The target is a thioredoxin from Fundidesulfovibrio: MSDTLKVTCPHCHTRNRVLKGKELAAECGKCHGSLFPGKPVDLTEADFARHVQETDVPLLVDFWAPWCGPCRGMANAYEEVARRLEPEIRAAKVNTETEQILAAQMGIRSVPTLILFKNGKAVDSISGALDANNLESWARSRAMY

The starting design is an 85-residue minibinder: HHLPLNYDPKFLRRIRRLYREFKRDLRAYFREHGIREREDEEYSEEDKELIEEFFERNPRHRRFALVVYTGAGRRFEEFYEKYLQ

The predicted pose of the binder on its target:
């Protein structure tokens, strides 16, 4: 049984260990930013794998595009859900327009598409805009049960 | 409600070619270092260090690091086969 969790810094992508139960106050050992800032982290091809592999915190990822009306319509709900889910689940976003290789690697056929990653693996995915309550319910369901 | 994400077929064919080159080189590296390819299990910390060294020596392949670490290689290959041919 471990009293700590591995957490990838949303600002500088450095791996950190934090005490369970003290996550919301935790700061990155390298950059000193909050490890749980209450908002989605924007990920690129260069840093994405570290946020999937170097963390014990499940990762919810919104694959979106600037031209996508439903994506833009969901943006405020996604910001709120990011806040609600921390520290139990990290919310992230990937712009498929700039991260085309990553989108193809994940087999993204439509936007928005949400994928929940846990223990280094994609657990489940769903396509289509959801409101905040359904986003939260979906993410928690896939992360825990 | 969602909108289709359409990939340029030339882009996907290029990525498929680069992926095949990557798999050839990765497979040779795994053979040389005694690393077993994993789909459903996380690599050991020792193997992760060796895999990171592979990417440091072959930066052109780094775009496929996610495929290795997540064990998503078959899903990735199936995506290209279905989408292109």
């Amino acid at each position: 049984m471990s009293d700590t969790l591995k957490v990838t810094c949303p600002h500088c992508h450095t791996r950190n260990r934090v005490l369970k139960g003290k996550e919301l106050a935790a700061e990155c050992g390298k950059c000193h930013g909050s490890l749980f800032p209450g908002k989605p982290v924007d990920l690129t091809e260069a840093d994405f794998a570290r946020h999937v592999q170097e963390t014990d915190v499940p990762l919810l990822v919104d694959f979106w595009a600037p031209w996508c009306g439903p994506c833009r319509g969901m943006a405020n709900a996604y910001e709120e859900v990011a806040r609600r889910l921390e520290p139990e689940i990290r919310a992230a976003k990937v712009n498929t327009e700039t991260e085309q290789i990553l989108a193809a690697q994940m087999g993204i056929r439509s936007v928005p598409t949400l994928i929940l990653f846990k223990n280094g693996k994609a657990v489940d995915s769903i396509s289509g805009a959801l409101d905040a309550n359904n986003l939260e319910s979906w993410a928690r369901s896939r992360a825990m049960y | 409600h969602h909108l289709p994400l359409n990939y340029d077929p030339k882009f996907l064919r290029r990525i498929r070619r680069l992926y095949r080159e990557f798999k050839r080189d990765l497979r040779a590296y795994f053979r040389e270092h005694g690393i077993r390819e994993r789909e459903d299990e996380e690599y050991s910390e020792e193997d992760k260090e060796l895999i990171e060294e592979f990417f440091e020596r072959n930066p052109r392949h780094r775009r496929f690091a996610l495929v290795v670490y997540t064990g998503a290689g078959r899903r990735f290959e199936e995506f290209y086969e279905k989408y292109l041919q």

The binder's N-terminal loop runs past target W67 and P70 and forms backbone hydrogen bonds with target R109, V111 and A129. Binder helices 1, 3 and 4 gather around the target helix spanning Q100 to M106, and helix 3 also reaches target F48, A49, Q53 and K121.

Every structure and binding outcome described here is a computational prediction, not a measurement. Each variant is built from the running best and compared with it.

## Variant 1: L3G

According to the prediction, the L3G variant binds the target worse than the running best, here the starting design. Binder L3 lies against target W67 and P70 while its backbone pairs with target V111. With glycine, the binder cannot be placed reliably, so the new contacts are unknown. Losing a hydrophobic side chain and loosening the loop are both plausible causes.

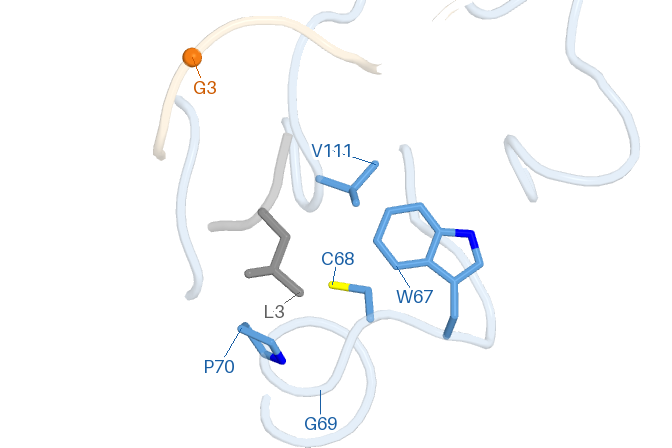
L3G overlaid on the earlier pose, with the old side chain in gray, the new residue in orange and target residues, including W67, P70 and V111, in blue. In every panel, a dashed line is a polar contact in that particular model; the discussion ignores those that don't recur across predictions.

## Variant 2: T70L

Scoring T70L suggests that predicted binding is about unchanged. Binder T70, in helix 3, makes a backbone hydrogen bond to target K121, whereas leucine rests against target M106. The new hydrophobic contact may roughly offset the lost polar one. The replacement is not kept.

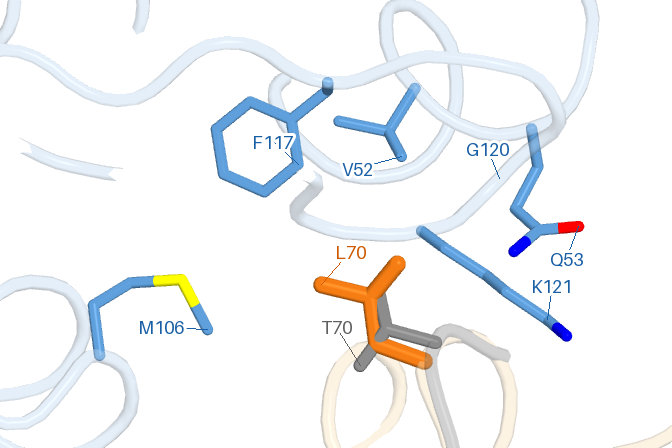
T70L beside target V52, M106 and K121.

## Variant 3: I15G

When I15G is introduced into the running best, modelled binding is greatly weakened. Binder I15, in helix 1, contacts target I101, and the variant has no dependable bound arrangement. Glycine removes the hydrophobic side chain and is poor at forming helices, so both the interface and the binder's fold may suffer.

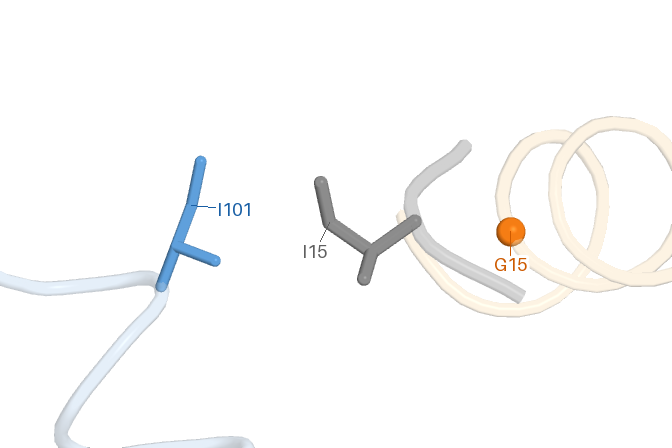
I15G overlaid on the earlier pose, next to target I101.

## Variant 4: R63D

The computed outcome of R63D is no real change in binding. Binder R63, in helix 3, leans on target I101 and makes a backbone hydrogen bond to target Q105. Aspartate only grazes target A46, and binder F79 loses contact with target R109. Since even a charge reversal is tolerated, the arginine seems to contribute little in this design. The starting design remains the running best.

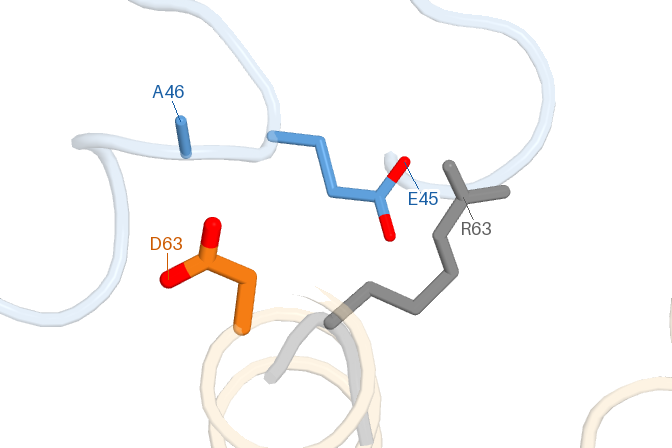
R63D near target E45 and A46, with the old binder overlaid on the new pose.

## Variant 5: L3M/L5I/L66V

L3M/L5I/L66V renders the binder more potent in the prediction. Binder M3 keeps leucine's contacts with target W67 and P70 and adds C68. Binder I5 still meets target W67, T96 and I108, and now fits against R109 and V111 too. Both loop positions retain their backbone hydrogen bonds. In helix 3, binder V66 stays on target F48 and A49 and adds L102 and M106. Elsewhere, binder T70 gains contact with target V52, while binder Y7 loses a hydrogen bond to the backbone of target A103.

All three replacements stay hydrophobic but change shape: methionine is long and flexible, while isoleucine and valine branch close to the backbone. A closer fit probably explains the gain, though no single replacement can be credited. All three are carried forward.

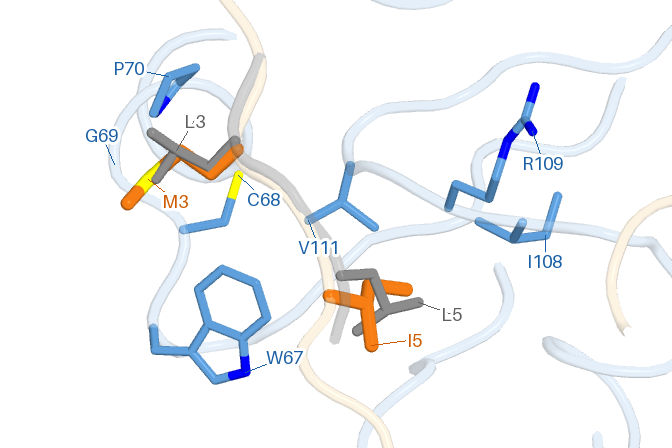
L3M and L5I among target W67, C68, P70, I108, R109 and V111.

## Variant 6: I15L

With I15L, predicted binding improves over the running best. Both isoleucine and leucine contact target I101, so the contacts do not explain the gain. Leucine generally suits a helix better, which would also fit the poor result with glycine at this position. L15 is carried forward.

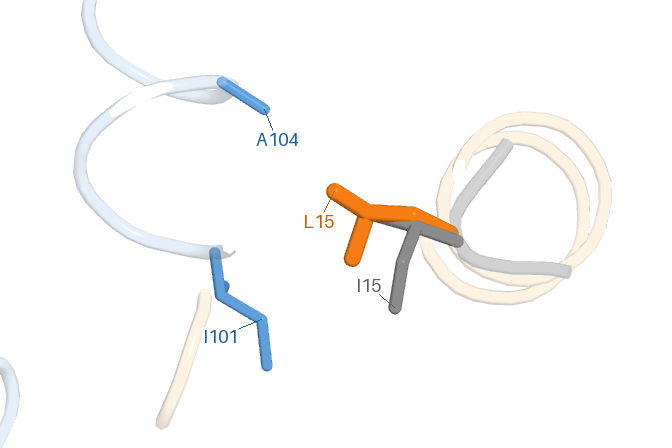
I15L beside target I101 and A104.

## Variant 7: T70L

According to the prediction, the T70L variant now binds worse than the running best. In this background binder T70 touches target F117, and leucine extends that contact to V52 and M106. However, binder V66 trades target M106 for Q105. Two polar links of the running best also disappear: a backbone hydrogen bond from binder E41 to target K121, and a salt bridge between binder R63 and target E45. The larger side chain may be accommodated at the expense of other contacts. T70 stays.

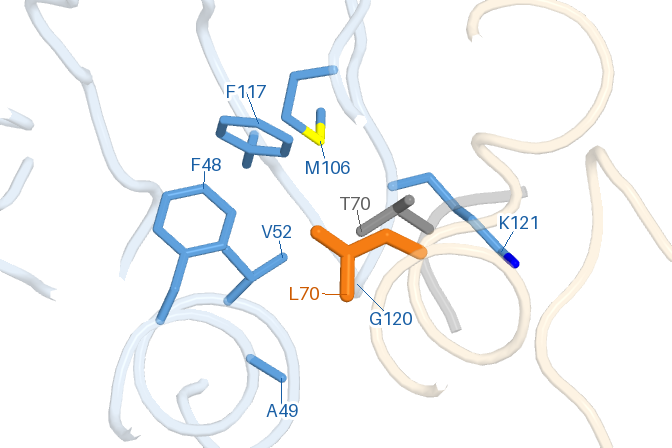
T70L among target F48, V52, M106, F117 and K121.

## Variant 8: F11L/V66L/T70P

Scoring F11L/V66L/T70P predicts far poorer binding. Binder L11, in helix 1, keeps phenylalanine's contacts with target Q100 and I101. Binder L66 retains target F48 and M106 but exchanges A49 and L102 for V52 and Q53. The binder's new proline leaves target F117 and only brushes K121.

Binder E41 and Y69 lose their backbone hydrogen bonds to target K121, and binder V67 leaves target Q105. New contacts from binder I5 and Y7 do not compensate. Proline lacks a backbone NH and may distort helix 3, but its effect is not isolated here.

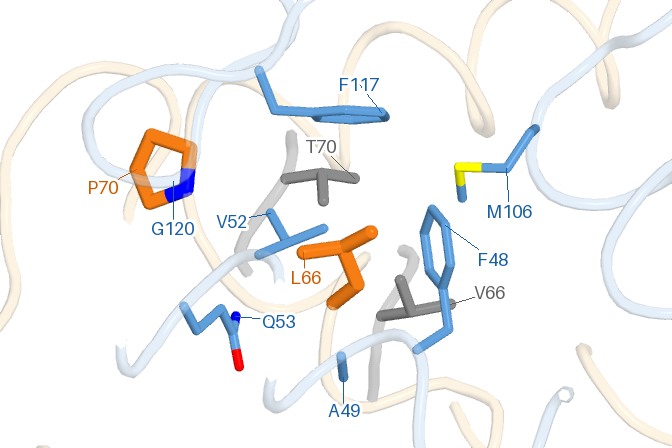
V66L and T70P near target F48, V52, Q53, M106 and F117.

## Variant 9: F64Y

When F64Y is introduced into the running best, binding is expected to weaken. Either ring at this helix 3 position makes only marginal contact with target Q105. The differences lie elsewhere: binder L15 loses target I101, while binder R63 gains it. The added hydroxyl may disturb how the binder's helices sit together, an indirect way to affect an interface.

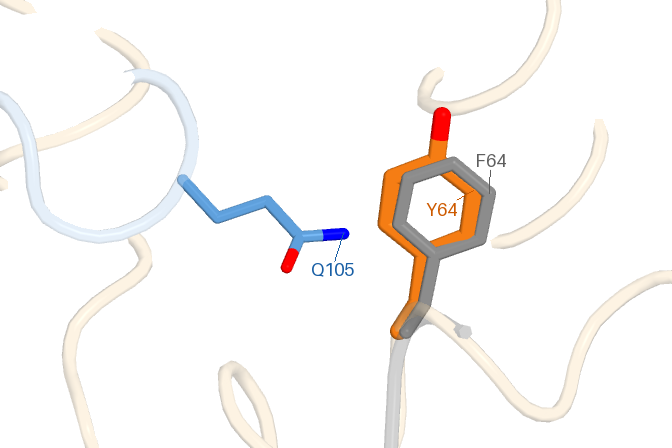
F64Y beside target Q105.

## Variant 10: V67L

The predicted outcome of V67L is a gain in binding. Binder position 67, in helix 3, lies against target Q105 before and after, so no new partner accounts for the result. Leucine's longer reach or its stronger preference for helices may help. L67 joins the running best.

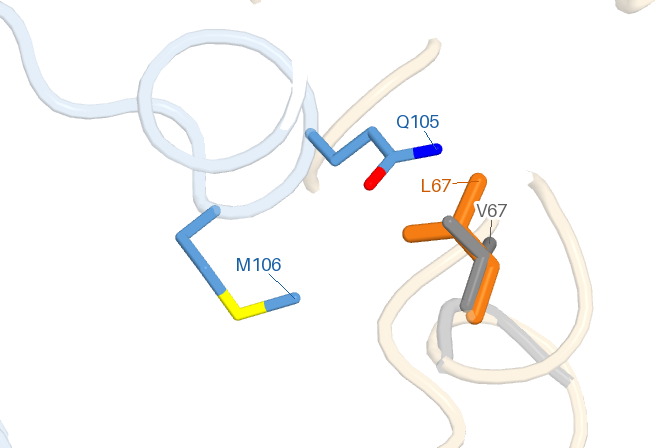
V67L beside target Q105 and M106.

## Variant 11: Y69L

Y69L is predicted to render the binder less potent. Binder Y69, in helix 3, rests on target Q53 and makes a backbone hydrogen bond to target K121. Leucine still touches Q53, but its backbone bond moves to that same residue, and binder T70 loses target V52. The broad aromatic ring may position this part of the helix in a way leucine cannot.

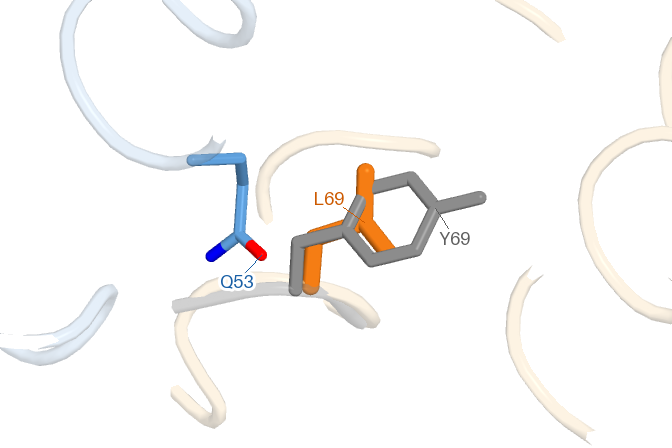
Y69L beside target Q53.

## Variant 12: M3G/H61Y/K82R

With M3G/H61Y/K82R, computed binding deteriorates versus the running best. Binder G3 keeps the backbone pairing with target V111 but gives up methionine's contacts with target W67, C68 and P70. Its loop neighbours also let go: binder H1 loses its bond to target A129, H2 its contact with target G128, and I5 its contact with target W67. Binder Y7 gains a hydrogen bond to the backbone of target A104.

Binder position 61 has no consistent target contact with either side chain. Binder R82 presses against target R109, which lysine only skimmed, bringing positive charges together. The glycine is a likely contributor, given L3G, but repulsion may add to the loss.

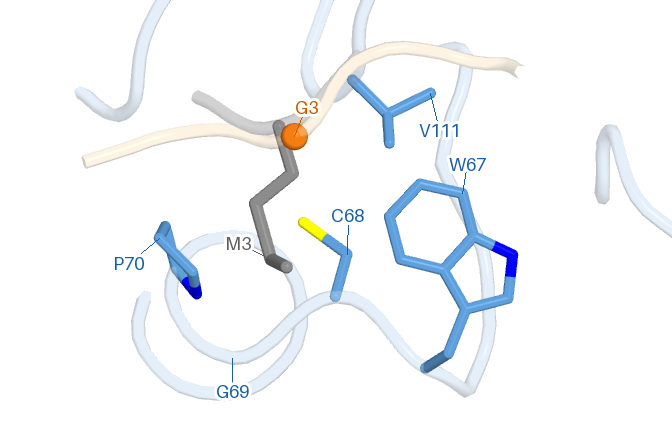
M3G near target W67, C68, P70 and V111.

## Variant 13: F79H

According to the prediction, the F79H variant binds worse than the running best. From binder helix 4, both rings contact target A104, G107 and R109, so the partners alone do not explain the loss. Histidine is smaller and more polar, and probably covers this patch less favorably than phenylalanine.

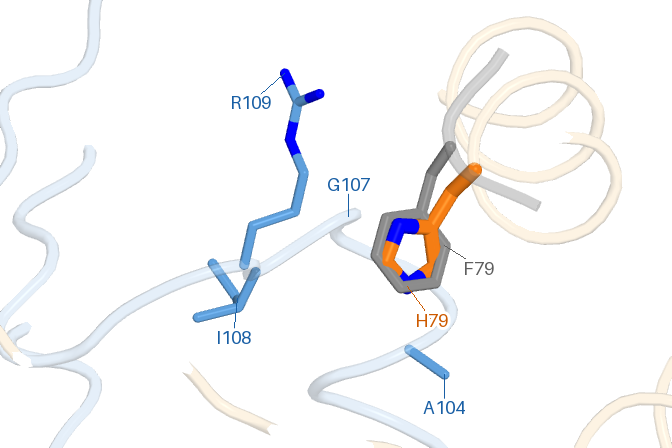
F79H beside target A104, G107 and R109.

## Variant 14: E39L/D40E/Y69D

Scoring E39L/D40E/Y69D points to much poorer predicted binding. Binder loop position 39 stays at the fringe of target K121, while binder E40 gains a backbone hydrogen bond to that lysine. Binder D69 loses tyrosine's contact with target Q53 and its backbone bond to K121, and scarcely reaches target G120 and K121. Binder A65 gains a backbone bond to target Q53, and binder T70 loses target V52.

That last loss also accompanies Y69L, which makes removal of the ring a plausible cause, although the loop replacements cannot be ruled out.

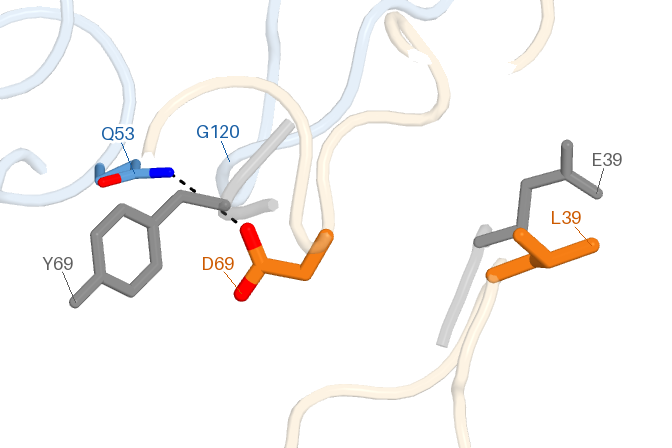
Y69D and E39L with target Q53 and G120.

## Variant 15: T70L

When T70L is introduced into the running best, which now includes L67, modelled binding is weakened. Binder T70 contacts target V52. Leucine keeps this and adds target M106 and a backbone hydrogen bond to target K121. Meanwhile binder Y69 loses its own bond to K121, and binder H2 its hydrogen bond to target S110.

Leucine reaches M106 in every background tried, yet is neutral in the starting design and unfavorable in the later ones. Its local gain appears to be paid for in other contacts.

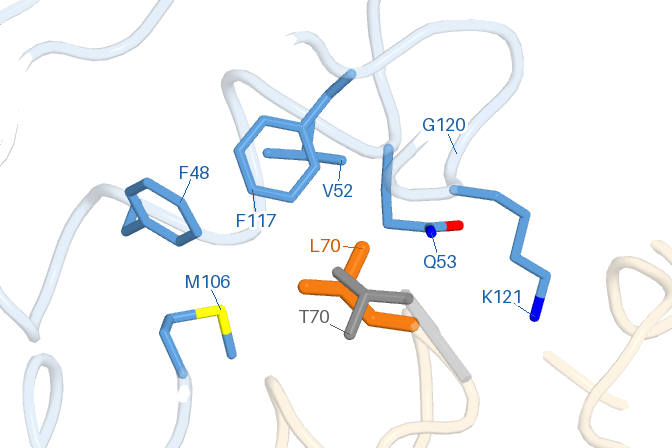
T70L among target V52, Q53, M106 and K121.

## Variant 16: I5L/F11L/D40G

The computed outcome of I5L/F11L/D40G is a loss of binding strength. Binder L5 keeps its backbone bond to target R109 but no longer nestles against that residue. Binder L11 retains target I101 and loses Q100. Binder position 40 remains barely in reach of target K121, and binder Y7 gains a hydrogen bond to the backbone of target A104. Looser packing at positions 5 and 11, or a more flexible loop at 40, could be responsible. None of these replacements is kept.

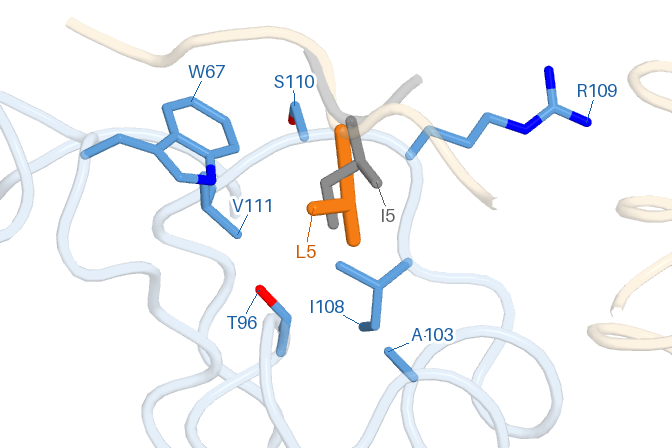
I5L among target W67, T96, I108, R109 and V111.

## The final design and what the target wants

The overall best is variant 10, which carries L3M/L5I/I15L/L66V/V67L. It is predicted to bind far better than the starting design, and its interface is modelled with confidence.

Its sequence is: HHMPINYDPKFLRRLRRLYREFKRDLRAYFREHGIREREDEEYSEEDKELIEEFFERNPRHRRFAVLVYTGAGRRFEEFYEKYLQ

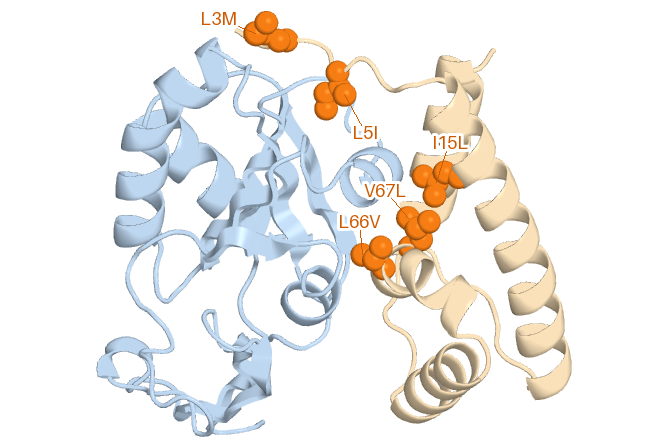
The whole final complex, with the target in pale blue, the binder in pale orange and the side chains that differ from the start as orange spheres.

The predictions favor an N-terminal loop that pairs its backbone with target R109, V111 and A129 and sets hydrophobic side chains around target W67. The best design uses methionine at binder position 3 and isoleucine at 5, with valine at 66 against target F48, A49 and M106. The evidence supports these three as a group.

Along the target helix from Q100 to M106, the predictions favor leucine at binder position 15, facing I101, and at 67, facing Q105. Each is supported by a single replacement. Large aromatic rings are preferred at binder position 69, where tyrosine rests on target Q53, and at 79, where phenylalanine covers target A104, G107 and R109. Binder position 70 does at least as well with threonine as with leucine, and better once the surrounding design has changed.

The predictions argue against glycine at binder positions 3 and 15, removal of the ring at 69, and more polar rings at 64 and 79. Proline at 70 and arginine at 82 are suspect, though each is seen only in combination. Added bulk at 70 is best avoided, since its new contacts come with no predicted gain for the interface as a whole.